Researcher: The target is a bacterial VOC domain-containing protein: MTPAALLVHVPDVEAGLDWYQKAFPMAELVYLPDYDFTLLRLGDFVIELVQADAKVSNGKSGTVLYWLTDNLQTRIEELCALGAKLYRGPLDIEDGMIMLQLEDPFGNLIGLRGRKK

The starting minibinder is: GRRVYYYSIVEIGSAAPVEYQVIAVSEDESPEAAAAEAVENVIENEGGEAVVEDARFDEETDEYIVDVRYPDGRTARYRARQIEWDELEAR

Here is the predicted structure of the unmutated complex.
Amino acid sequence: MTPAALLVHVPDVEAGLDWYQKAFPMAELVYLPDYDFTLLRLGDFVIELVQADAKVSNGKSGTVLYWLTDNLQTRIEELCALGAKLYRGPLDIEDGMIMLQLEDPFGNLIGLRGRKK
Amino acid sequence: GRRVYYYSIVEIGSAAPVEYQVIAVSEDESPEAAAAEAVENVIENEGGEAVVEDARFDEETDEYIVDVRYPDGRTARYRARQIEWDELEAR
């Protein structure tokens, strides 16, 4: 089986989509007219910004998606300039890499990993 | 514009001092404002809340001093030293 989608629950879908488009400009913005829905696509993987509610809310527990980057400092600085803030780390991981978690402006976590240099 | 700052932060006078490394942003390229934000983040990550009453540069130590007040009226002082990306220590 193959990972297909990440759902990010936000209180305002339009604000969430605007922010994630700027945070992840490598993703393709795709409108699906049959569903009147817009998502971000990374090859065969998609990111969906969906309305948070009492059953499925934004938050920091459970699962965090990590993004691998060879430009770790630059990615951190770009996301923080967009309003993200450090939540956890930096932590050493295997193969001389480090990882950390940023909190997006909606209270969700974004993981980053890469070499420090 | 916006500028990203890196800080190493310690509470002054703590019996068991902990050093925090924090990333902060200033909309006005103000390192004092970024140091205040960094201290607020440390306190929030420890489960607390406090109001920053002052943030200033100490020319004798080359560090930022941030004074806070907790809801119970207690105060604390933090020292924030600006560092570079290469100085961040992973744990």

Modeller: Every structure and effect here comes from comparing computed models, not from measurement.

Researcher: What does I23Q do to the binder?

Modeller: It is predicted to impair binding. The swap makes a hydrophobic position on the second strand polar, but neither version docks convincingly, so contacts cannot explain the result. The starting sequence remains the baseline.

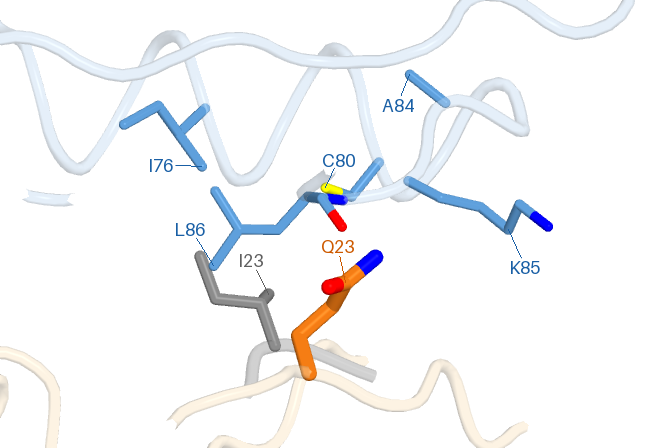
I23Q near target Ile76, Cys80 and Leu86, with the old side chain gray, the new one orange and target residues blue. These views use one predicted model apiece and draw its polar contacts as dashes; the text goes by what most predictions agree on, which may be fewer bonds.

Researcher: What about R2L together with L88M?

Modeller: Predicted binding improves, and both enter the baseline. A credible pose now appears. Binder Leu2, on the first strand, rests against the target's helical Ala81, a plausible partner for a nonpolar side chain. Binder Met88, in a loop, packs against target Pro90 while its backbone hydrogen-bonds to target Lys116. Neither swap can be credited alone.

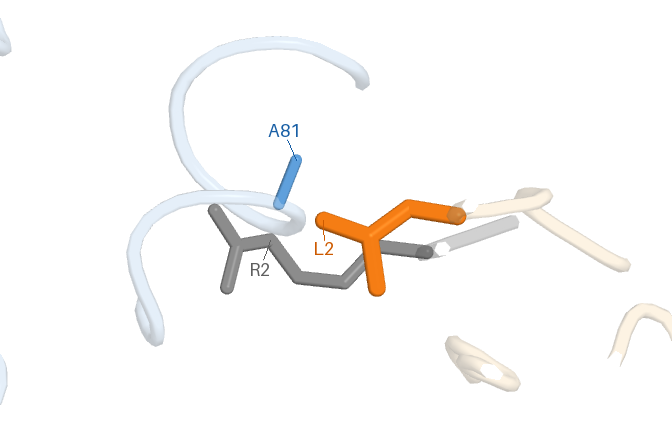
R2L beside target Ala81.

Researcher: And V25I with M88L?

Modeller: The pair is predicted to impair binding, so it is dropped. In the baseline, Val25 on the binder's second strand lies against target Cys80, and Met88 meets target Pro90 and Lys116. With both replaced, the pose becomes uncertain. Both swaps stay hydrophobic, so shape may be the issue.

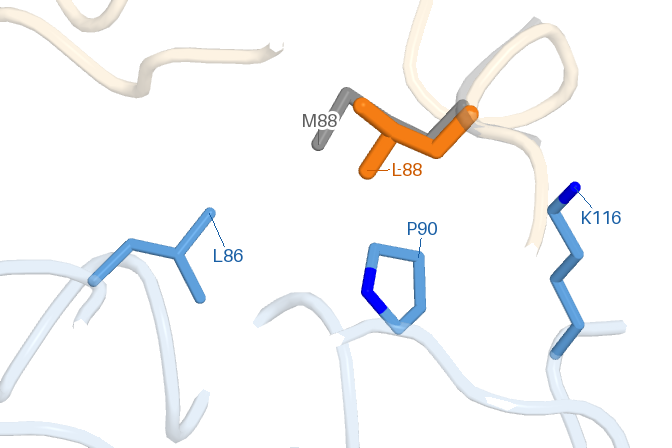
M88L with target Leu86, Pro90 and Lys116.

Researcher: Suppose V25I comes with E87R instead?

Modeller: Binding is predicted to be greatly impaired, and the baseline stays. Binder Glu87, in the loop, only grazes target Lys116, and the new design has no reliable pose. Arginine might repel that lysine, or isoleucine might crowd target Cys80, but their effects cannot be separated.

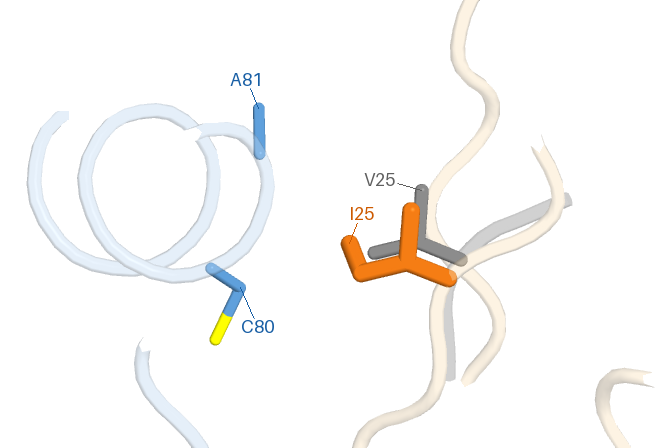
V25I beside target Cys80 and Ala81.

Researcher: How does R91E fare?

Modeller: It improves predicted binding and joins the baseline. The binder's terminal Arg91 only brushes target Pro90, Leu91 and Asp92. Glu91 packs against that leucine and forms backbone-to-backbone hydrogen bonds with the proline and aspartate. The gain may come from how the tail settles, since those bonds need no particular side chain.

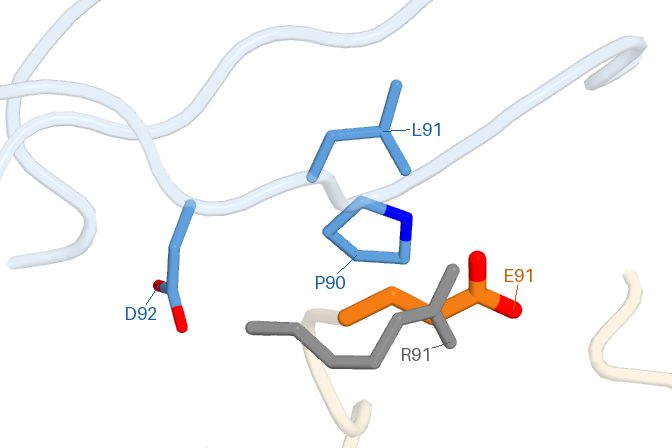
R91E with target Pro90, Leu91 and Asp92.

Researcher: What happens with V4I?

Modeller: Predicted binding is essentially unchanged, so valine stays. Val4, on the binder's first strand, packs against target Glu77. Isoleucine also reaches Cys80 and Ala81 on the same helix, but the wider contact brings no evident benefit.

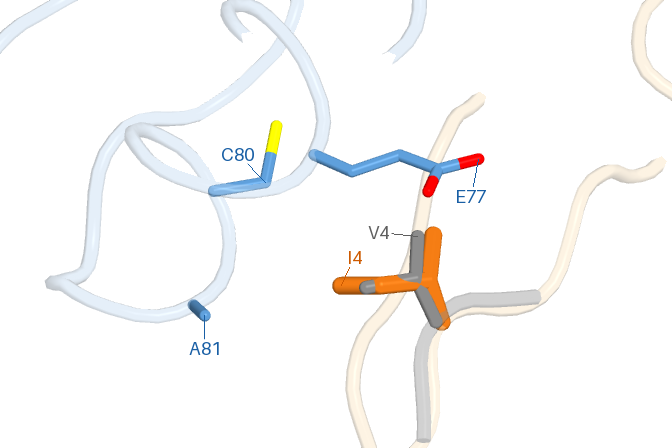
V4I against target Glu77, Cys80 and Ala81.

Researcher: And E87Q?

Modeller: It makes no real difference to predicted binding and is not kept. Binder Glu87 has no lasting target contact in this baseline, and glutamine only skims target Lys116, so the charge seems to contribute little.

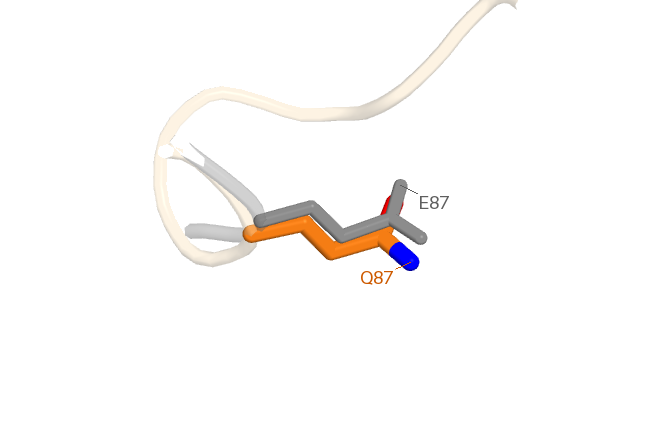
E87Q, with no target residue close enough to be drawn.

Researcher: What about Y6D plus W85Y?

Modeller: Together they are predicted to impair binding severely, and both are discarded. Tyr6, on the binder's first strand, packs against and hydrogen-bonds to target Glu77. Binder Trp85, in the loop, nestles among target Leu72, Gln73, Ile76, Ile98 and Lys116, and hydrogen-bonds to that lysine's backbone. The new design has no dependable pose. Aspartate could repel the glutamate, and tyrosine could underfill the tryptophan's site.

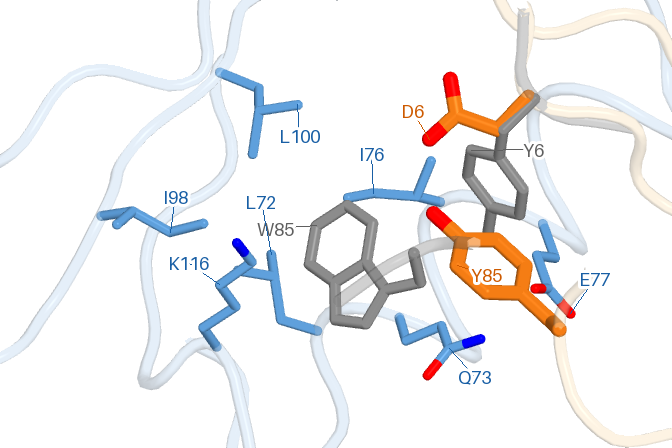
W85Y and Y6D laid onto the earlier design's pose, near target Leu72, Ile76, Glu77, Ile98 and Lys116.

Researcher: And Y6H alone?

Modeller: The prediction is a large impairment, so Tyr6 stays. The docking becomes uncertain with this swap alone. Histidine is aromatic and can hydrogen-bond, but like aspartate it is shorter than tyrosine and probably cannot reproduce its reach and packing against target Glu77.

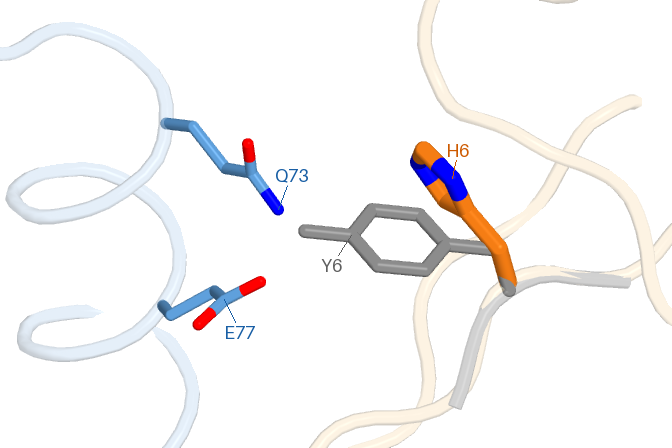
Y6H laid onto the earlier design's pose, beside target Gln73 and Glu77.

Researcher: What does W85M do?

Modeller: It sharply impairs predicted binding, and the baseline keeps Trp85. Again no convincing pose remains. Methionine is hydrophobic, but lacks the broad ring that spans target Leu72, Ile76 and Ile98, and the ring NH that can bond to the target's Lys116 backbone. Hydrophobicity alone seems insufficient.

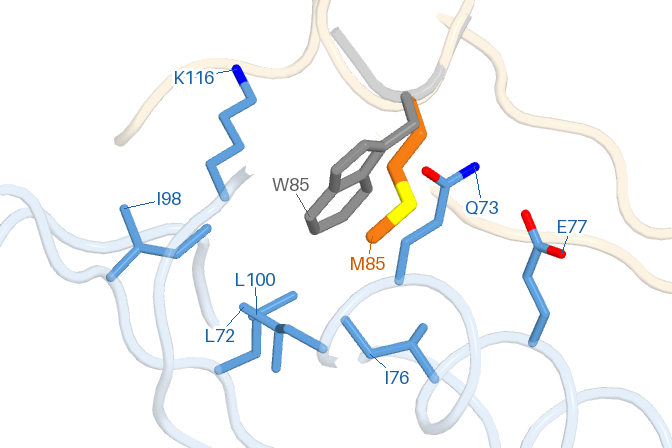
W85M laid onto the earlier design's pose, among target Leu72, Ile76, Ile98 and Lys116.

Researcher: How about I12V?

Modeller: It is predicted to improve binding greatly and becomes part of the baseline. Neither residue at this binder loop position holds a contact with the target, yet the second strand's contacts shift. Binder Tyr20 gains packing on target Pro90, binder Gln21 a hydrogen bond to the target's Leu86 backbone, and binder Val22 packing on target Ile76. Meanwhile binder Ile23 leaves target Cys80 and Leu86, and binder Val25 leaves Cys80 too. The effect appears indirect, and the contacts do not reveal how valine causes it.

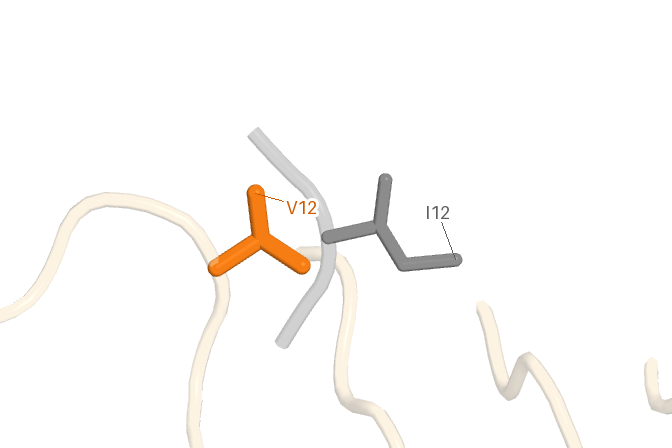
I12V, with no target residue near enough to be drawn.

Researcher: What if the tail reverts, with E91R?

Modeller: Predicted binding holds about level, so Glu91 stays. Arginine now makes the same backbone bonds to target Pro90 and Asp92. In this baseline, the main chain appears to matter more than the charge.

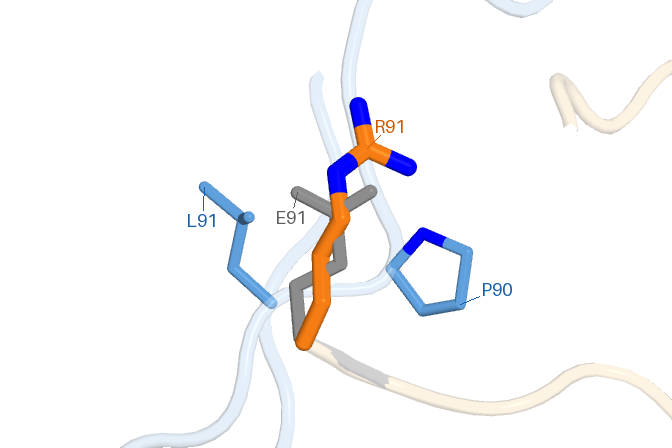
E91R beside target Pro90 and Leu91.

Researcher: And E87Q on this baseline?

Modeller: Again there is no appreciable change in predicted binding, and it is left out. Glutamate and glutamine both make only glancing contact with target Lys116.

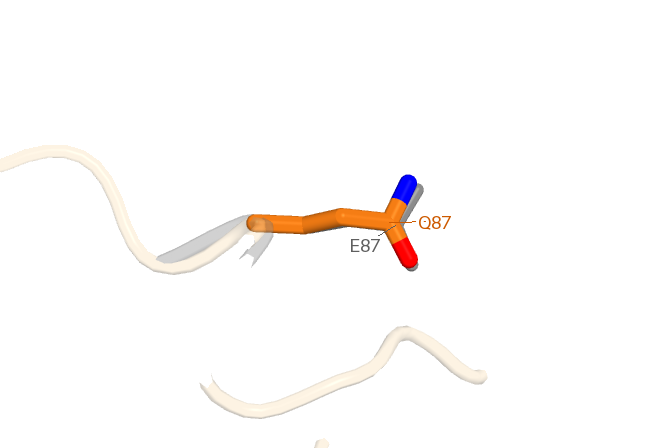
E87Q, with no target residue within drawing range.

Researcher: What comes of Y20L?

Modeller: Binding is predicted to be impaired, so tyrosine remains. Leucine on the binder's second strand still meets target Pro90, and binder Tyr6 gains a hydrogen bond to target Gln73. However, binder Asn45 loses its bond to the target's Tyr87 backbone, and binder Ala90 loses its packing on target Pro90 and Asp92. A flat ring against proline may seat the neighbouring contacts better.

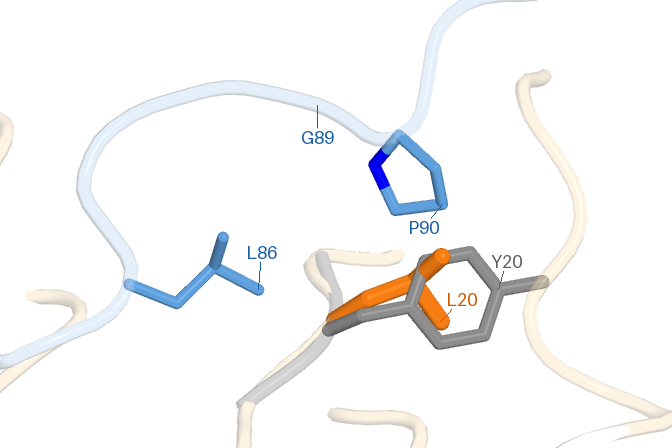
Y20L with target Leu86, Gly89 and Pro90.

Researcher: And A90L?

Modeller: That impairs predicted binding and is set aside. Ala90, in the binder's tail, fits against target Pro90, Leu91 and Asp92. Leucine trades the Leu91 contact for target Ile98, and binder Glu91 loses its backbone bond to the proline. The extra bulk probably displaces the tail.

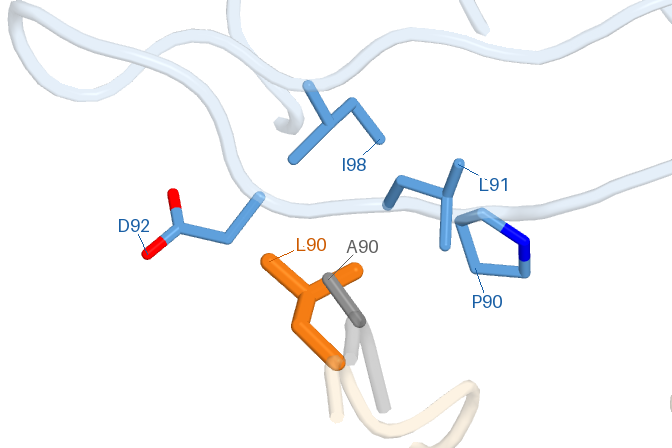
A90L among target Pro90, Leu91, Asp92 and Ile98.

Researcher: What does A24D do?

Modeller: The models predict impaired binding, so alanine stays. Ala24, on the binder's second strand, sits against target Cys80 and Ala81, whereas aspartate keeps only Ala81. Binder Leu2 also loses Ala81, though binder Val22 picks up target Leu86. A charged group likely suits this nonpolar patch poorly.

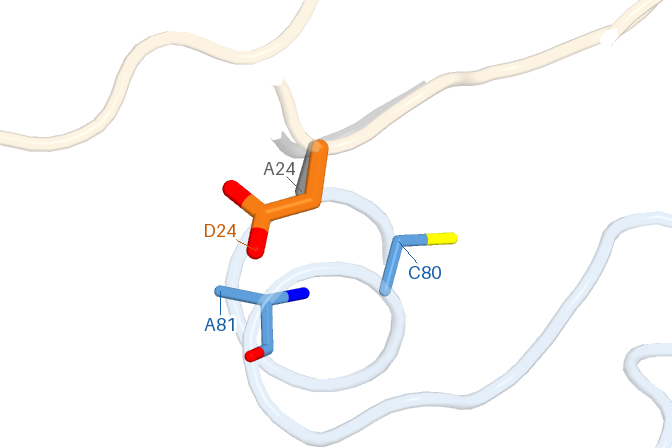
A24D facing target Cys80 and Ala81.

Researcher: How about M88V with E89Y?

Modeller: The combination is predicted to impair binding markedly, and neither is kept. Binder Val88 retains methionine's contacts with target Pro90 and Lys116. Binder Tyr89 packs along target Pro90, Leu91 and Asp92, where glutamate only brushed Pro90 and Lys116. But binder Ala90 loses Asp92, and binder Glu91 loses its backbone bonds to the target. The new packing may come at the expense of the tail's alignment, though either swap could be responsible.

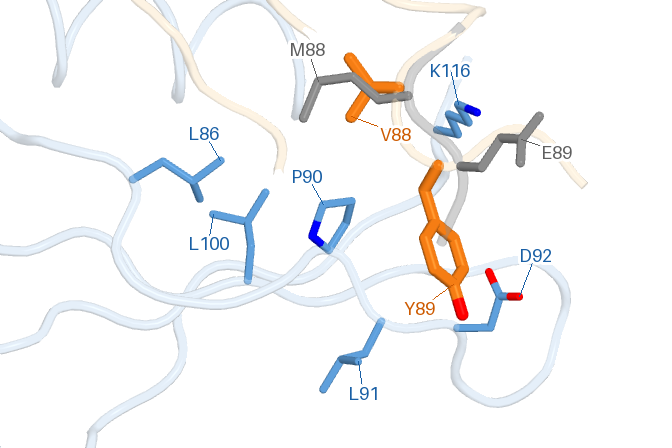
M88V and E89Y near target Pro90, Leu91, Asp92 and Lys116.

Researcher: And Q21F?

Modeller: It is predicted to impair binding, and Gln21 stays. On the binder's second strand, glutamine hydrogen-bonds to the target's Leu86 backbone, while phenylalanine can only pack against that residue. Binder Ala24 also loses target Ala81. Binder Asn41 gains a bond to target Lys85, and binder Glu44 escapes the like charge of target Glu103, but these apparently do not compensate.

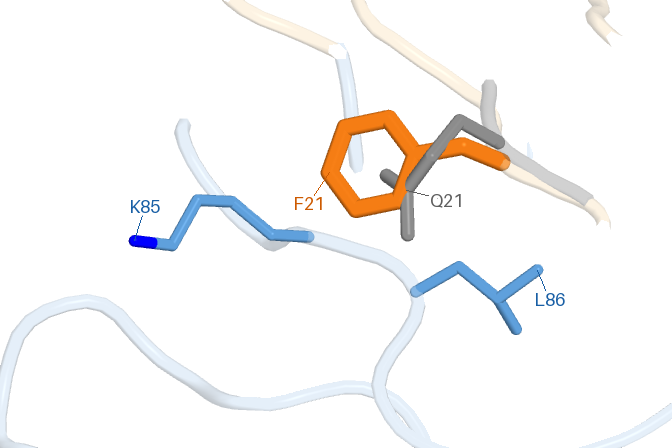
Q21F beside target Lys85 and Leu86.

Researcher: Which design comes out best overall?

Modeller: The one carrying R2L, I12V, L88M and R91E. It has a confidently modelled interface and is predicted to bind far better than the start.

Its sequence is: GLRVYYYSIVEVGSAAPVEYQVIAVSEDESPEAAAAEAVENVIENEGGEAVVEDARFDEETDEYIVDVRYPDGRTARYRARQIEWDEMEAE

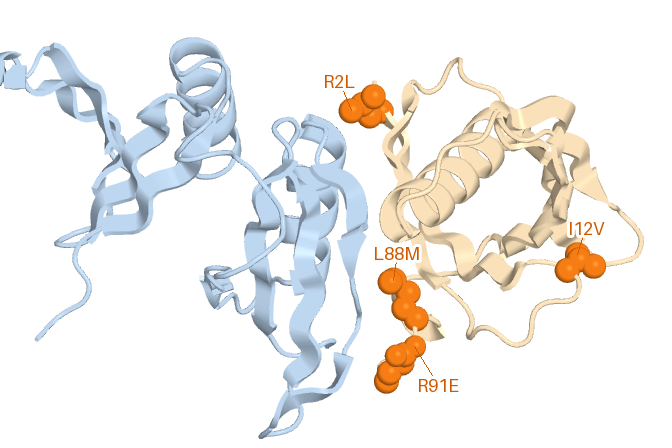
The whole final complex, with the target pale blue, the binder pale orange and side chains that differ from the start as orange spheres.

Researcher: So what does this target want from a binder?

Modeller: The predictions favor tryptophan at binder position 85, in the site around target Leu72, Ile76, Ile98 and Lys116, and tyrosine at 6 against target Glu77. Binder Leu2, Val4, Val22 and Ala24 cover that same target helix with nonpolar side chains.

Along the target's Leu86 and Tyr87, the models favor polar partners for the backbone, supplied by binder Gln21 and Asn45, with binder Glu44 forming a salt bridge to target Lys85. Around target Pro90 they favor binder Tyr20, Met88 and a small Ala90. The binder's main chain bonds to target Lys116 from positions 86 and 88, and to target Pro90 and Asp92 from 91. Away from the interface, valine is preferred to isoleucine at binder position 12.

The predictions argue against shrinking the binder's aromatic residues at 6, 20 and 85, putting a negative charge at 24, replacing the hydrogen bond at 21 with packing, or adding bulk that disturbs the tail's backbone bonds.